Scientist: A phenylalanine on a strand stands out among the leucines, prolines and charged residues of this patch. The target is 4-hydroxy-4-methyl-2-oxoglutarate aldolase from Gammaproteobacteria, and the binder is a 65-residue minibinder.

Target sequence: MTLHQLESTTSHLHLPAAATADICDANPAARVLLSWFRSFGGKSRCAGPVEIVSTLDDNSLVKAVLQEPGAGRVLLIDNQGSCTCAMLGGGLAQLAVDNGWAGVVVNGAVRDSAELKETPLAVFALATSPRRSINRSIGKRGLPVRVGSERITQDDFLVADADGVVVLASRAVMGELK

Starting binder: DEERILSLARRLYPMAQVFRLAGKKERKKFRETVQAFIDLIKSTDKPENFEADLAELERILEAIQ

The predicted pose of the binder on its target:
């Protein structure tokens, strides 16, 4: 099996339906993102490798990233907790579905909540806002962020369900597999 | 391409924590993927450059039945 084949196989592994509570019980190093995340999407859970966008009230980079093949990744949009405008609406949620993203977690607000509920995507956010974001190409991708007290990097794996959002680090959690 | 190999191996590590909670079919498929990655690393020109990553991958196989 070639490296390309392994990359593809890994991206398409069928992720298990493990609950965040069970993950926390089994993994003392699991990090719970202490924020008021609510489920807005048509799917109530997601799991996958994290992709990070950090910004403030500008979703230009969110759109660009969601146009890429998601390959089962979960997009974490860190809007620094600002809910003054929506970082994601129905159009971008459908784009995420079309491109194979497992879910979107927004440290900020979303809009089009009725449409999001009918979209087969896991969408977690703090609140809704009917206001559109600005479009000035502000933002960074792939850089570490903090949500609550927890630091998240591109090496992390995210699981979200009705009980919350949990992040697993690569090296620290691997040492506790017994 | 050593950097791609390292990046991929390190994405597998957190997945192991989720898959060890999974059903029998999911665990078997994950173990097959990990084994295929171990075999790829051992077939490279310089497998000694991945000694720590190989040890961790083998440990994953032992931990996930």
């Amino acid at each position: 099996m070639t490296l390309h084949q392994l990359e593809s196989t890994t991206s398409h592994l069928h992720l298990p339906a493990a609950a965040t509570a069970d993950i926390c019980d089994a993994n003392p190093a699991a990090r719970v993102l202490l924020s008021w995340f609510r489920s807005f999407g048509g799917k109530s859970r997601c799991a996958g490798p994290v992709e990070i966008v950090s910004t403030l009230d500008d979703n230009s980079l969110v759109k660009a990233v969601l146009q890429e093949p998601g390959a089962g990744r979960v997009l974490l949009i860190d809007n620094q907790g600002s809910c003054t405008c929506a970082m994601l609406g129905g159009g971008l949620a459908q784009l995420a579905v079309d491109n194979g993203w497992a879910g979107v977690v927004v440290n900020g607000a979303v809009r089009d909540s009725a449409e999001l509920k009918e979209t087969p995507l896991a969408v977690f956010a703090l609140a809704t806002s009917p206001r559109r974001s600005i479009n000035r190409s502000i933002g960074k991708r792939g850089l570490p962020v903090r949500v609550g007290s927890e630091r998240i990097t591109q090496d992390d794996f995210l699981v979200a369900d009705a009980d919350g959002v949990v992040v697993l680090a690569s090296r620290a959690v691997m040492g506790e597999l017994k | 391409d050593e950097e791609r190999i390292l990046s991929l191996a390190r994405r597998l590590y957190p997945m192991a924590q989720v898959f060890r909670l999974a059903g029998k079919k999911e665990r078997k498929k994950f173990r097959e993927t990990v084994q295929a990655f171990i075999d790829l690393i051992k077939s490279t020109d310089k497998p000694e450059n991945f000694e720590a990553d190989l040890a961790e991958l083998e440990r994953i196989l032992e931990a996930i039945q």

Colleague: All structures and binding effects here are computed, not measured in a laboratory. The starting design, our first incumbent, has no reliable pose on the target.

Scientist: Is a binder with P14M, L21M and F37Y likely to gain or lose affinity?

Colleague: It is predicted to lose affinity. The first two mutations lie in helix 1 and the third in helix 2. Neither design docks convincingly, so contacts offer no explanation.

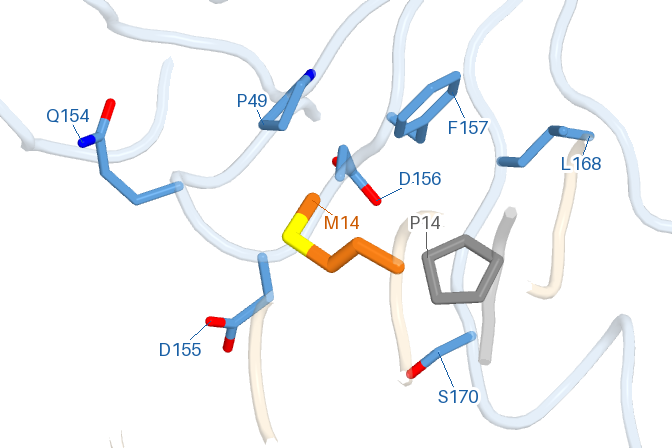
P14M near target Pro49, Phe157 and Ser170, with the old side chain gray, the new one orange and target residues blue. Each close-up shows one of several predicted models, with close polar atoms joined by dashes; the description keeps to bonds found in a majority of the models.

Scientist: What is the net effect of M15L, in helix 1?

Colleague: No net effect is predicted. One hydrophobic side chain replaces another, and the pose stays uncertain. The incumbent remains.

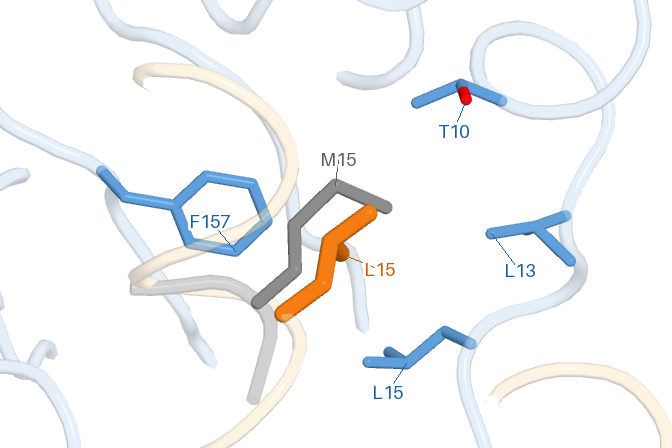
M15L near target Thr10, Leu13, Leu15 and Phe157.

Scientist: Does combining P14S, A22K, A36G and N49E gain or lose affinity?

Colleague: It loses predicted affinity. The mutations span all three helices and a loop. Glycine can destabilize a helix, but without a trustworthy pose the cause is unknown.

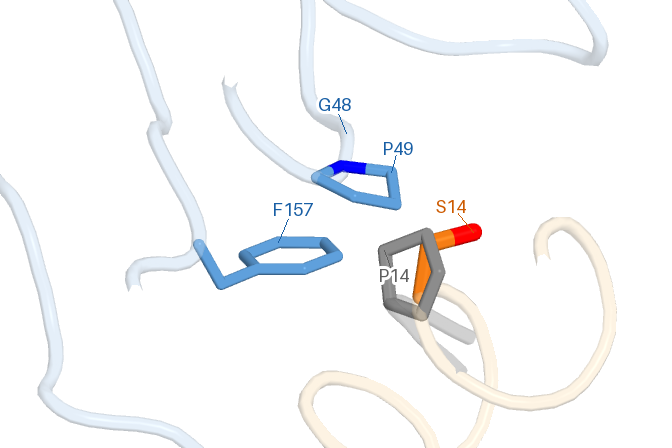
P14S near target Gly48, Pro49 and Phe157, with the old binder laid onto the new pose.

Scientist: Tell me plainly whether Q17G helps or harms binding.

Colleague: It helps, in the model, and becomes the incumbent. A credible pose appears, with the backbone of binder Gly17 hydrogen-bonded to target Asn27. Removing the side chain may let helix 1 approach more closely.

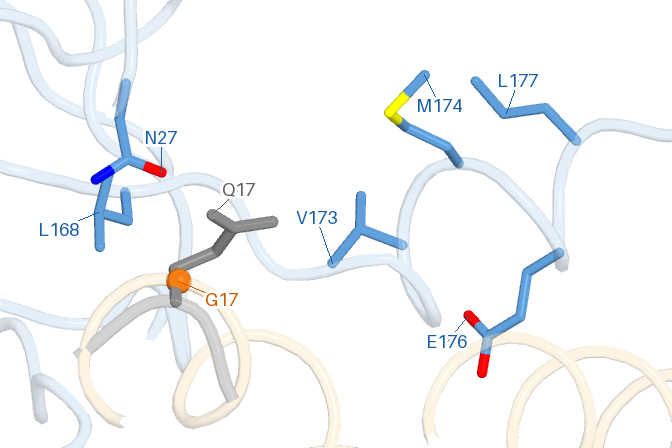
Q17G near target Asn27, Val173 and Met174.

Scientist: Will S7R, T33V and L40F let the binder engage more strongly?

Colleague: Yes, more strongly by prediction, and all three carry forward. In helix 2, binder Phe40 keeps leucine's contacts with target Leu3 and Leu6 and adds Thr2. Binder Val33 meets target Leu13 as threonine did, but without a hydroxyl, which should suit that nonpolar neighbor. Position 7 makes no lasting contact either way, while binder Arg10 now meets target Ser170. No single mutation can claim the gain.

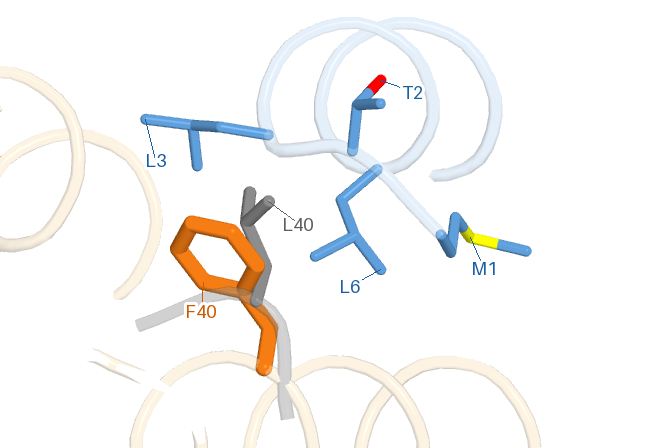
L40F near target Met1, Thr2, Leu3 and Leu6.

Scientist: Relative to the incumbent, is a variant with D1E, I5A, L8K and E56N tighter or looser?

Colleague: Looser, as modelled. In helix 1, Ala5 only grazes target Leu3, which isoleucine packed against. Binder Lys8 keeps target Glu7 but gives up Leu6 and Thr10. Thinner hydrophobic packing probably outweighs new contacts, such as binder Asn56 with target Met174.

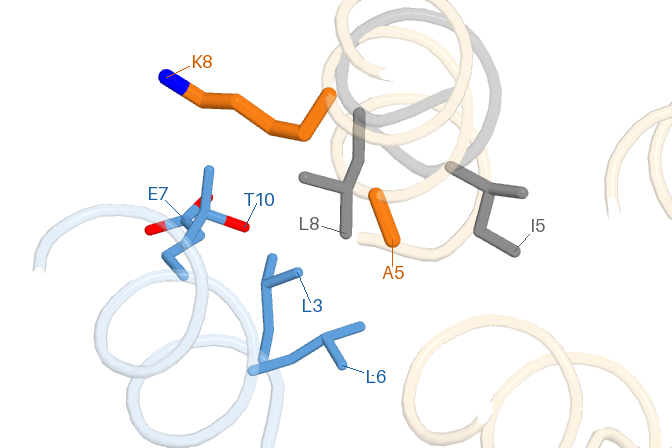
L8K and I5A near target Leu3, Leu6, Glu7 and Thr10.

Scientist: How is affinity likely to move with P14D?

Colleague: A large loss is predicted. Binder Pro14 rests against target Phe157, Leu168, Ala169 and Ser170, and with aspartate the pose becomes unreliable. A carboxylate probably suits neither that largely nonpolar surface nor the nearby target Asp155 and Asp156.

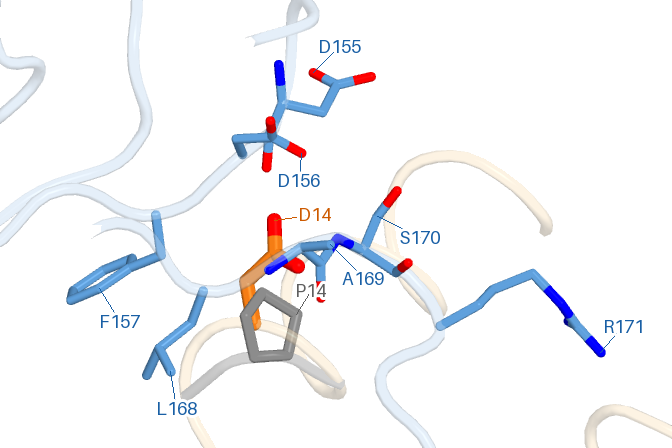
P14D near target Asp155, Asp156, Phe157 and Leu168, with the variant laid onto the earlier pose.

Scientist: What is the net effect of R11T, R20A and K29E?

Colleague: A net loss in predicted binding. Binder Ala20 cannot make arginine's hydrogen bond to the backbone of target Ala26, a plausible cost. Positions 11 and 29 touch the target only lightly before and after. Binder Arg10 also leaves target Ser170.

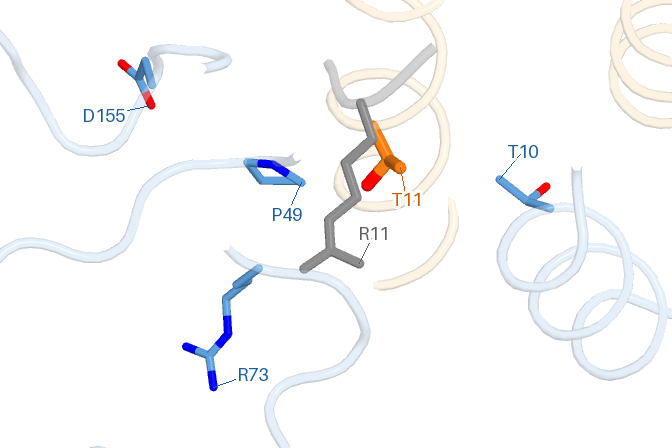
R11T near target Thr10, Pro49, Arg73 and Asp155.

Scientist: Does a step with E3D, R4K, R20K and F40A gain or lose affinity?

Colleague: It loses affinity in the prediction. Binder Lys20 keeps the bond to target Ala26 and adds one to Asn27. However, binder Lys4 lacks arginine's salt bridge to target Glu7, and Ala40 gives up the ring's packing on target Thr2, Leu3 and Leu6. Either could matter. Position 3 stays off the interface.

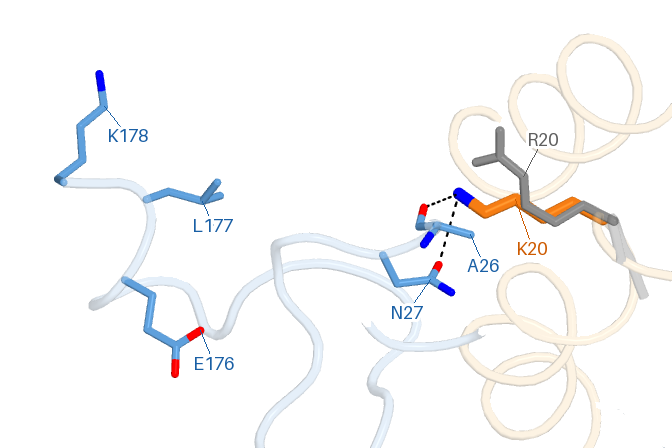
R20K near target Ala26 and Asn27.

Scientist: Do R4K, R10K, V33F and A63L help or harm?

Colleague: They harm predicted binding badly, leaving no dependable pose. Binder Arg4's salt bridge and Arg10's contact with target Ser170 are no longer seen. Phenylalanine might be too bulky where binder Val33 meets target Leu13, but this step cannot separate the causes.

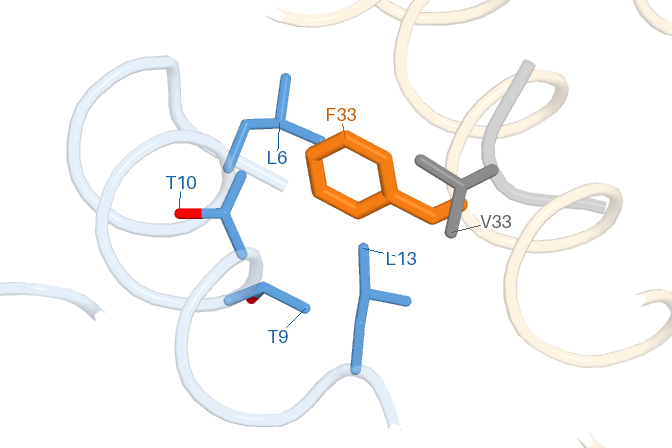
V33F near target Leu6, Thr9, Thr10 and Leu13.

Scientist: Will R11T, Y13M, P14Q and A22G make it engage more strongly?

Colleague: Yes, far more strongly in the model, giving a new incumbent with a shifted pose. Binder Gln14 trades proline's packing around target Phe157 for contact with Pro49, and hydrogen-bonds to target Ser170 and the backbone of Gln154. A neutral amide that reaches those partners may suit this spot better than the methionine, serine or aspartate tried earlier.

Binder Arg7 now forms a salt bridge with target Glu68, though it also lies against the like-charged Arg73. Binder Met13 and Gly22 lose their predecessors' packing on target Arg171 and Pro16 respectively, and Thr11 remains peripheral. R11T also featured in a losing step, so the credit belongs to the combination.

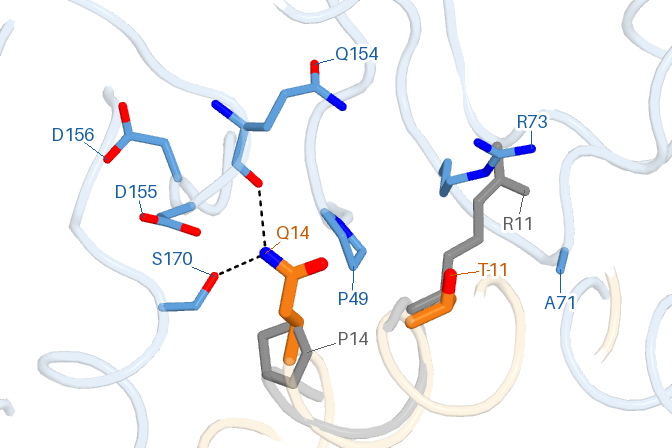
P14Q and R11T near target Pro49, Arg73, Gln154 and Ser170, with the old binder laid onto the new pose.

Scientist: Is it tighter or looser with R4M, F19I, G22A and A36N?

Colleague: Much looser by prediction, with no settled pose. Methionine cannot replace binder Arg4's salt bridge to target Glu7. Isoleucine may also cover less than binder Phe19, which lies along the target loop from Leu13 to Pro16. Positions 22 and 36 had only glancing contacts.

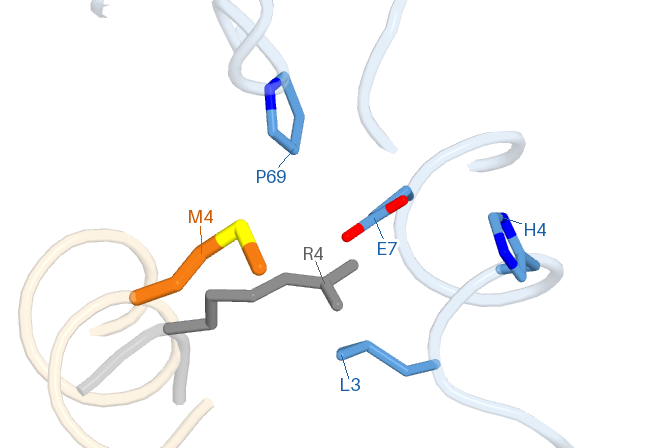
R4M near target Leu3, His4 and Glu7.

Scientist: Is F40A alone likely to gain or lose affinity?

Colleague: Likely to lose it, the prediction says. Binder Phe40 covers target Thr2, Leu3 and Leu6, whereas alanine just brushes Met1 and Leu6. This isolates the position, and suggests that the target's first helix rewards a large hydrophobic partner.

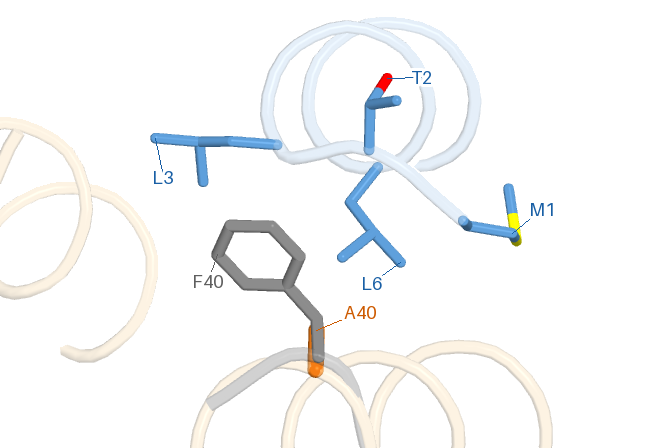
F40A near target Met1, Thr2, Leu3 and Leu6.

Scientist: What is the net effect of R4F, R7Q, M15L and F30I?

Colleague: A large predicted loss, and the docking becomes uncertain. Both binder arginines that pair with target Glu7 and Glu68 are removed. The step also alters binder Met15, nestled among target Thr10, Leu15, Pro49 and Gly72, and binder Phe30, against target Leu13. M15L was neutral earlier, but in a design with no clear pose.

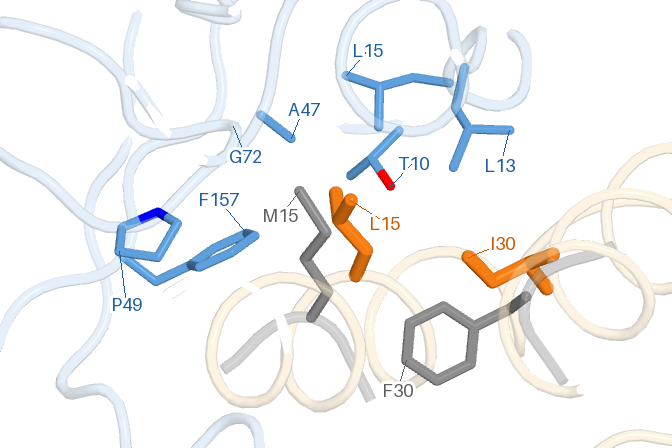
M15L and F30I near target Thr10, Leu13, Leu15 and Pro49.

Scientist: Does affinity rise or fall with R7H, L21R, F30M and F40I?

Colleague: Predicted affinity falls steeply, and no convincing pose remains. Histidine is shorter and mostly neutral, a poor substitute opposite target Glu68. Binder Arg21 puts positive charge where leucine met target Lys178, and the binder loses its rings against target Leu13, Leu3 and Leu6. Any of these could contribute.

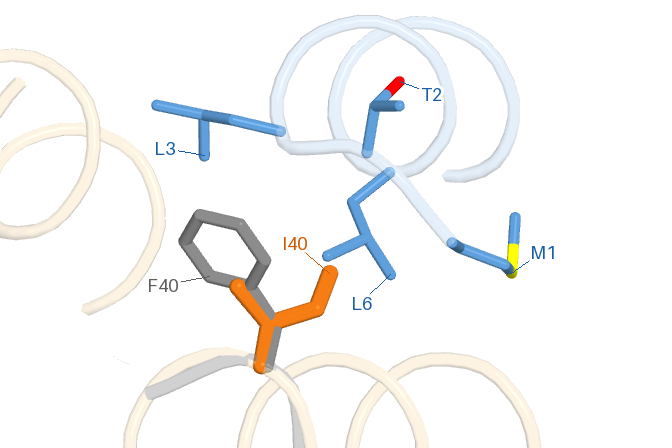
F40I near target Thr2, Leu3 and Leu6, with the variant laid onto the earlier pose.

Scientist: Plainly, do R4T, G17F and G22Y help or harm?

Colleague: They do great harm to modelled binding. Binder Thr4 still touches target Leu3 and Glu7, but without the salt bridge, and binder Arg7 loses its bridge to target Glu68. Binder Tyr22 gains packing on target Pro16 while binder Val18 loses it. Binder Phe17 only skims target Ala169 and Ser170, so the added bulk seems to buy little.

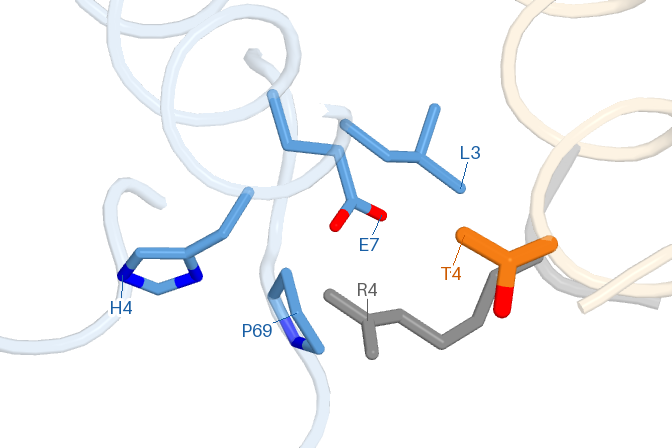
R4T near target Leu3, His4 and Glu7.

Scientist: Will R4E, R10L and F19M strengthen engagement?

Colleague: No, it is predicted to be far weaker. Binder Glu4 faces target Glu7, probably turning attraction into repulsion, and Arg7's bridge to target Glu68 also goes. Binder Met19 retains target Leu15 and Pro16 but loses the ring's contacts with Leu13 and His14. Position 10 stays marginal.

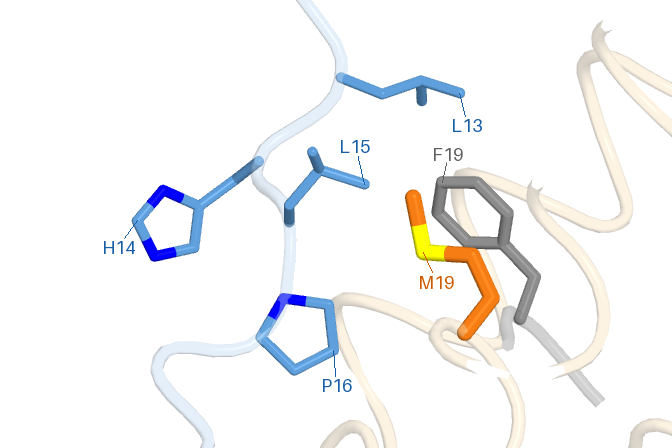
F19M near target Leu13, His14, Leu15 and Pro16.

Scientist: Relative to the incumbent, is L21E tighter or looser?

Colleague: Neither; predicted affinity is about level, and the incumbent stays. Binder Leu21 leans on target Lys178, while glutamate finds no steady partner despite its opposite charge. That contact appears dispensable.

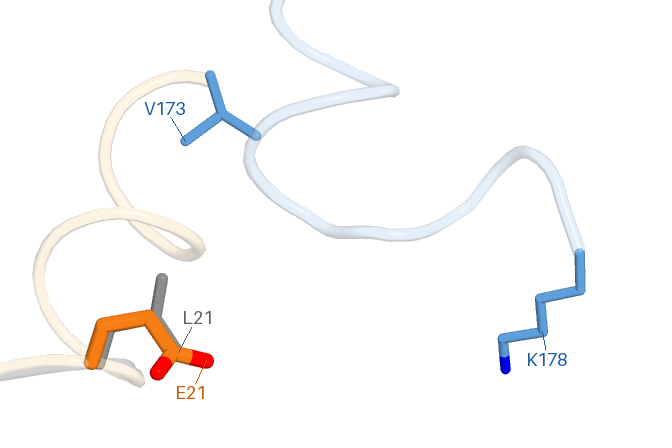
L21E near target Val173 and Lys178.

Scientist: Which design is best overall, and what does this target want?

Colleague: The best carries S7R, R11T, Y13M, P14Q, Q17G, A22G, T33V and L40F. It has a confidently modelled interface and is predicted to bind far better than the start.

Final binder: DEERILRLARTLMQMAGVFRLGGKKERKKFREVVQAFIDFIKSTDKPENFEADLAELERILEAIQ

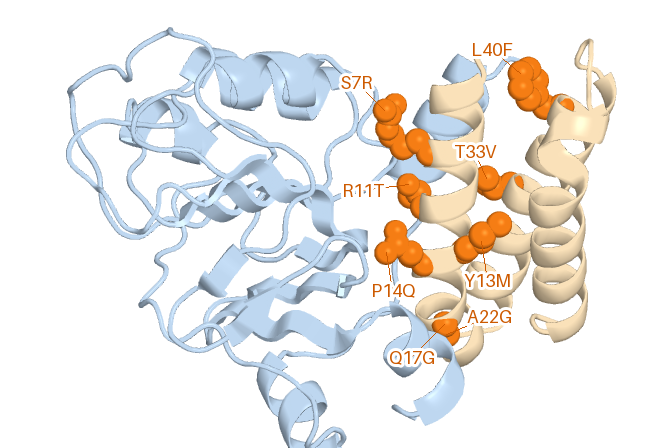
The whole final complex, with the target pale blue, the binder pale orange and side chains that differ from the start as orange spheres.

Colleague: The predictions favor hydrophobic cover for the target's first helix and the loop after it. Binder Ile5, Leu8, Leu12, Phe37 and Phe40 cover target Leu3, Leu6 and Thr10. Binder Phe19, Phe30 and Val33 gather around target Leu13, Met15 meets target Leu15 and Pro49, and Val18 reaches target Pro16 and Phe157.

Around that core, they favor binder arginines at 4 and 7 for target Glu7 and Glu68, a neutral glutamine at 14 for target Gln154 and Ser170, and glycine at 17. Binder position 21 tolerates glutamate.

Single mutations support glycine at 17 and argue against aspartate at 14 or alanine at 40. Combined mutations suggest, less firmly, avoiding the loss of either arginine, smaller side chains at 5, 19 and 30, and lysine at 8.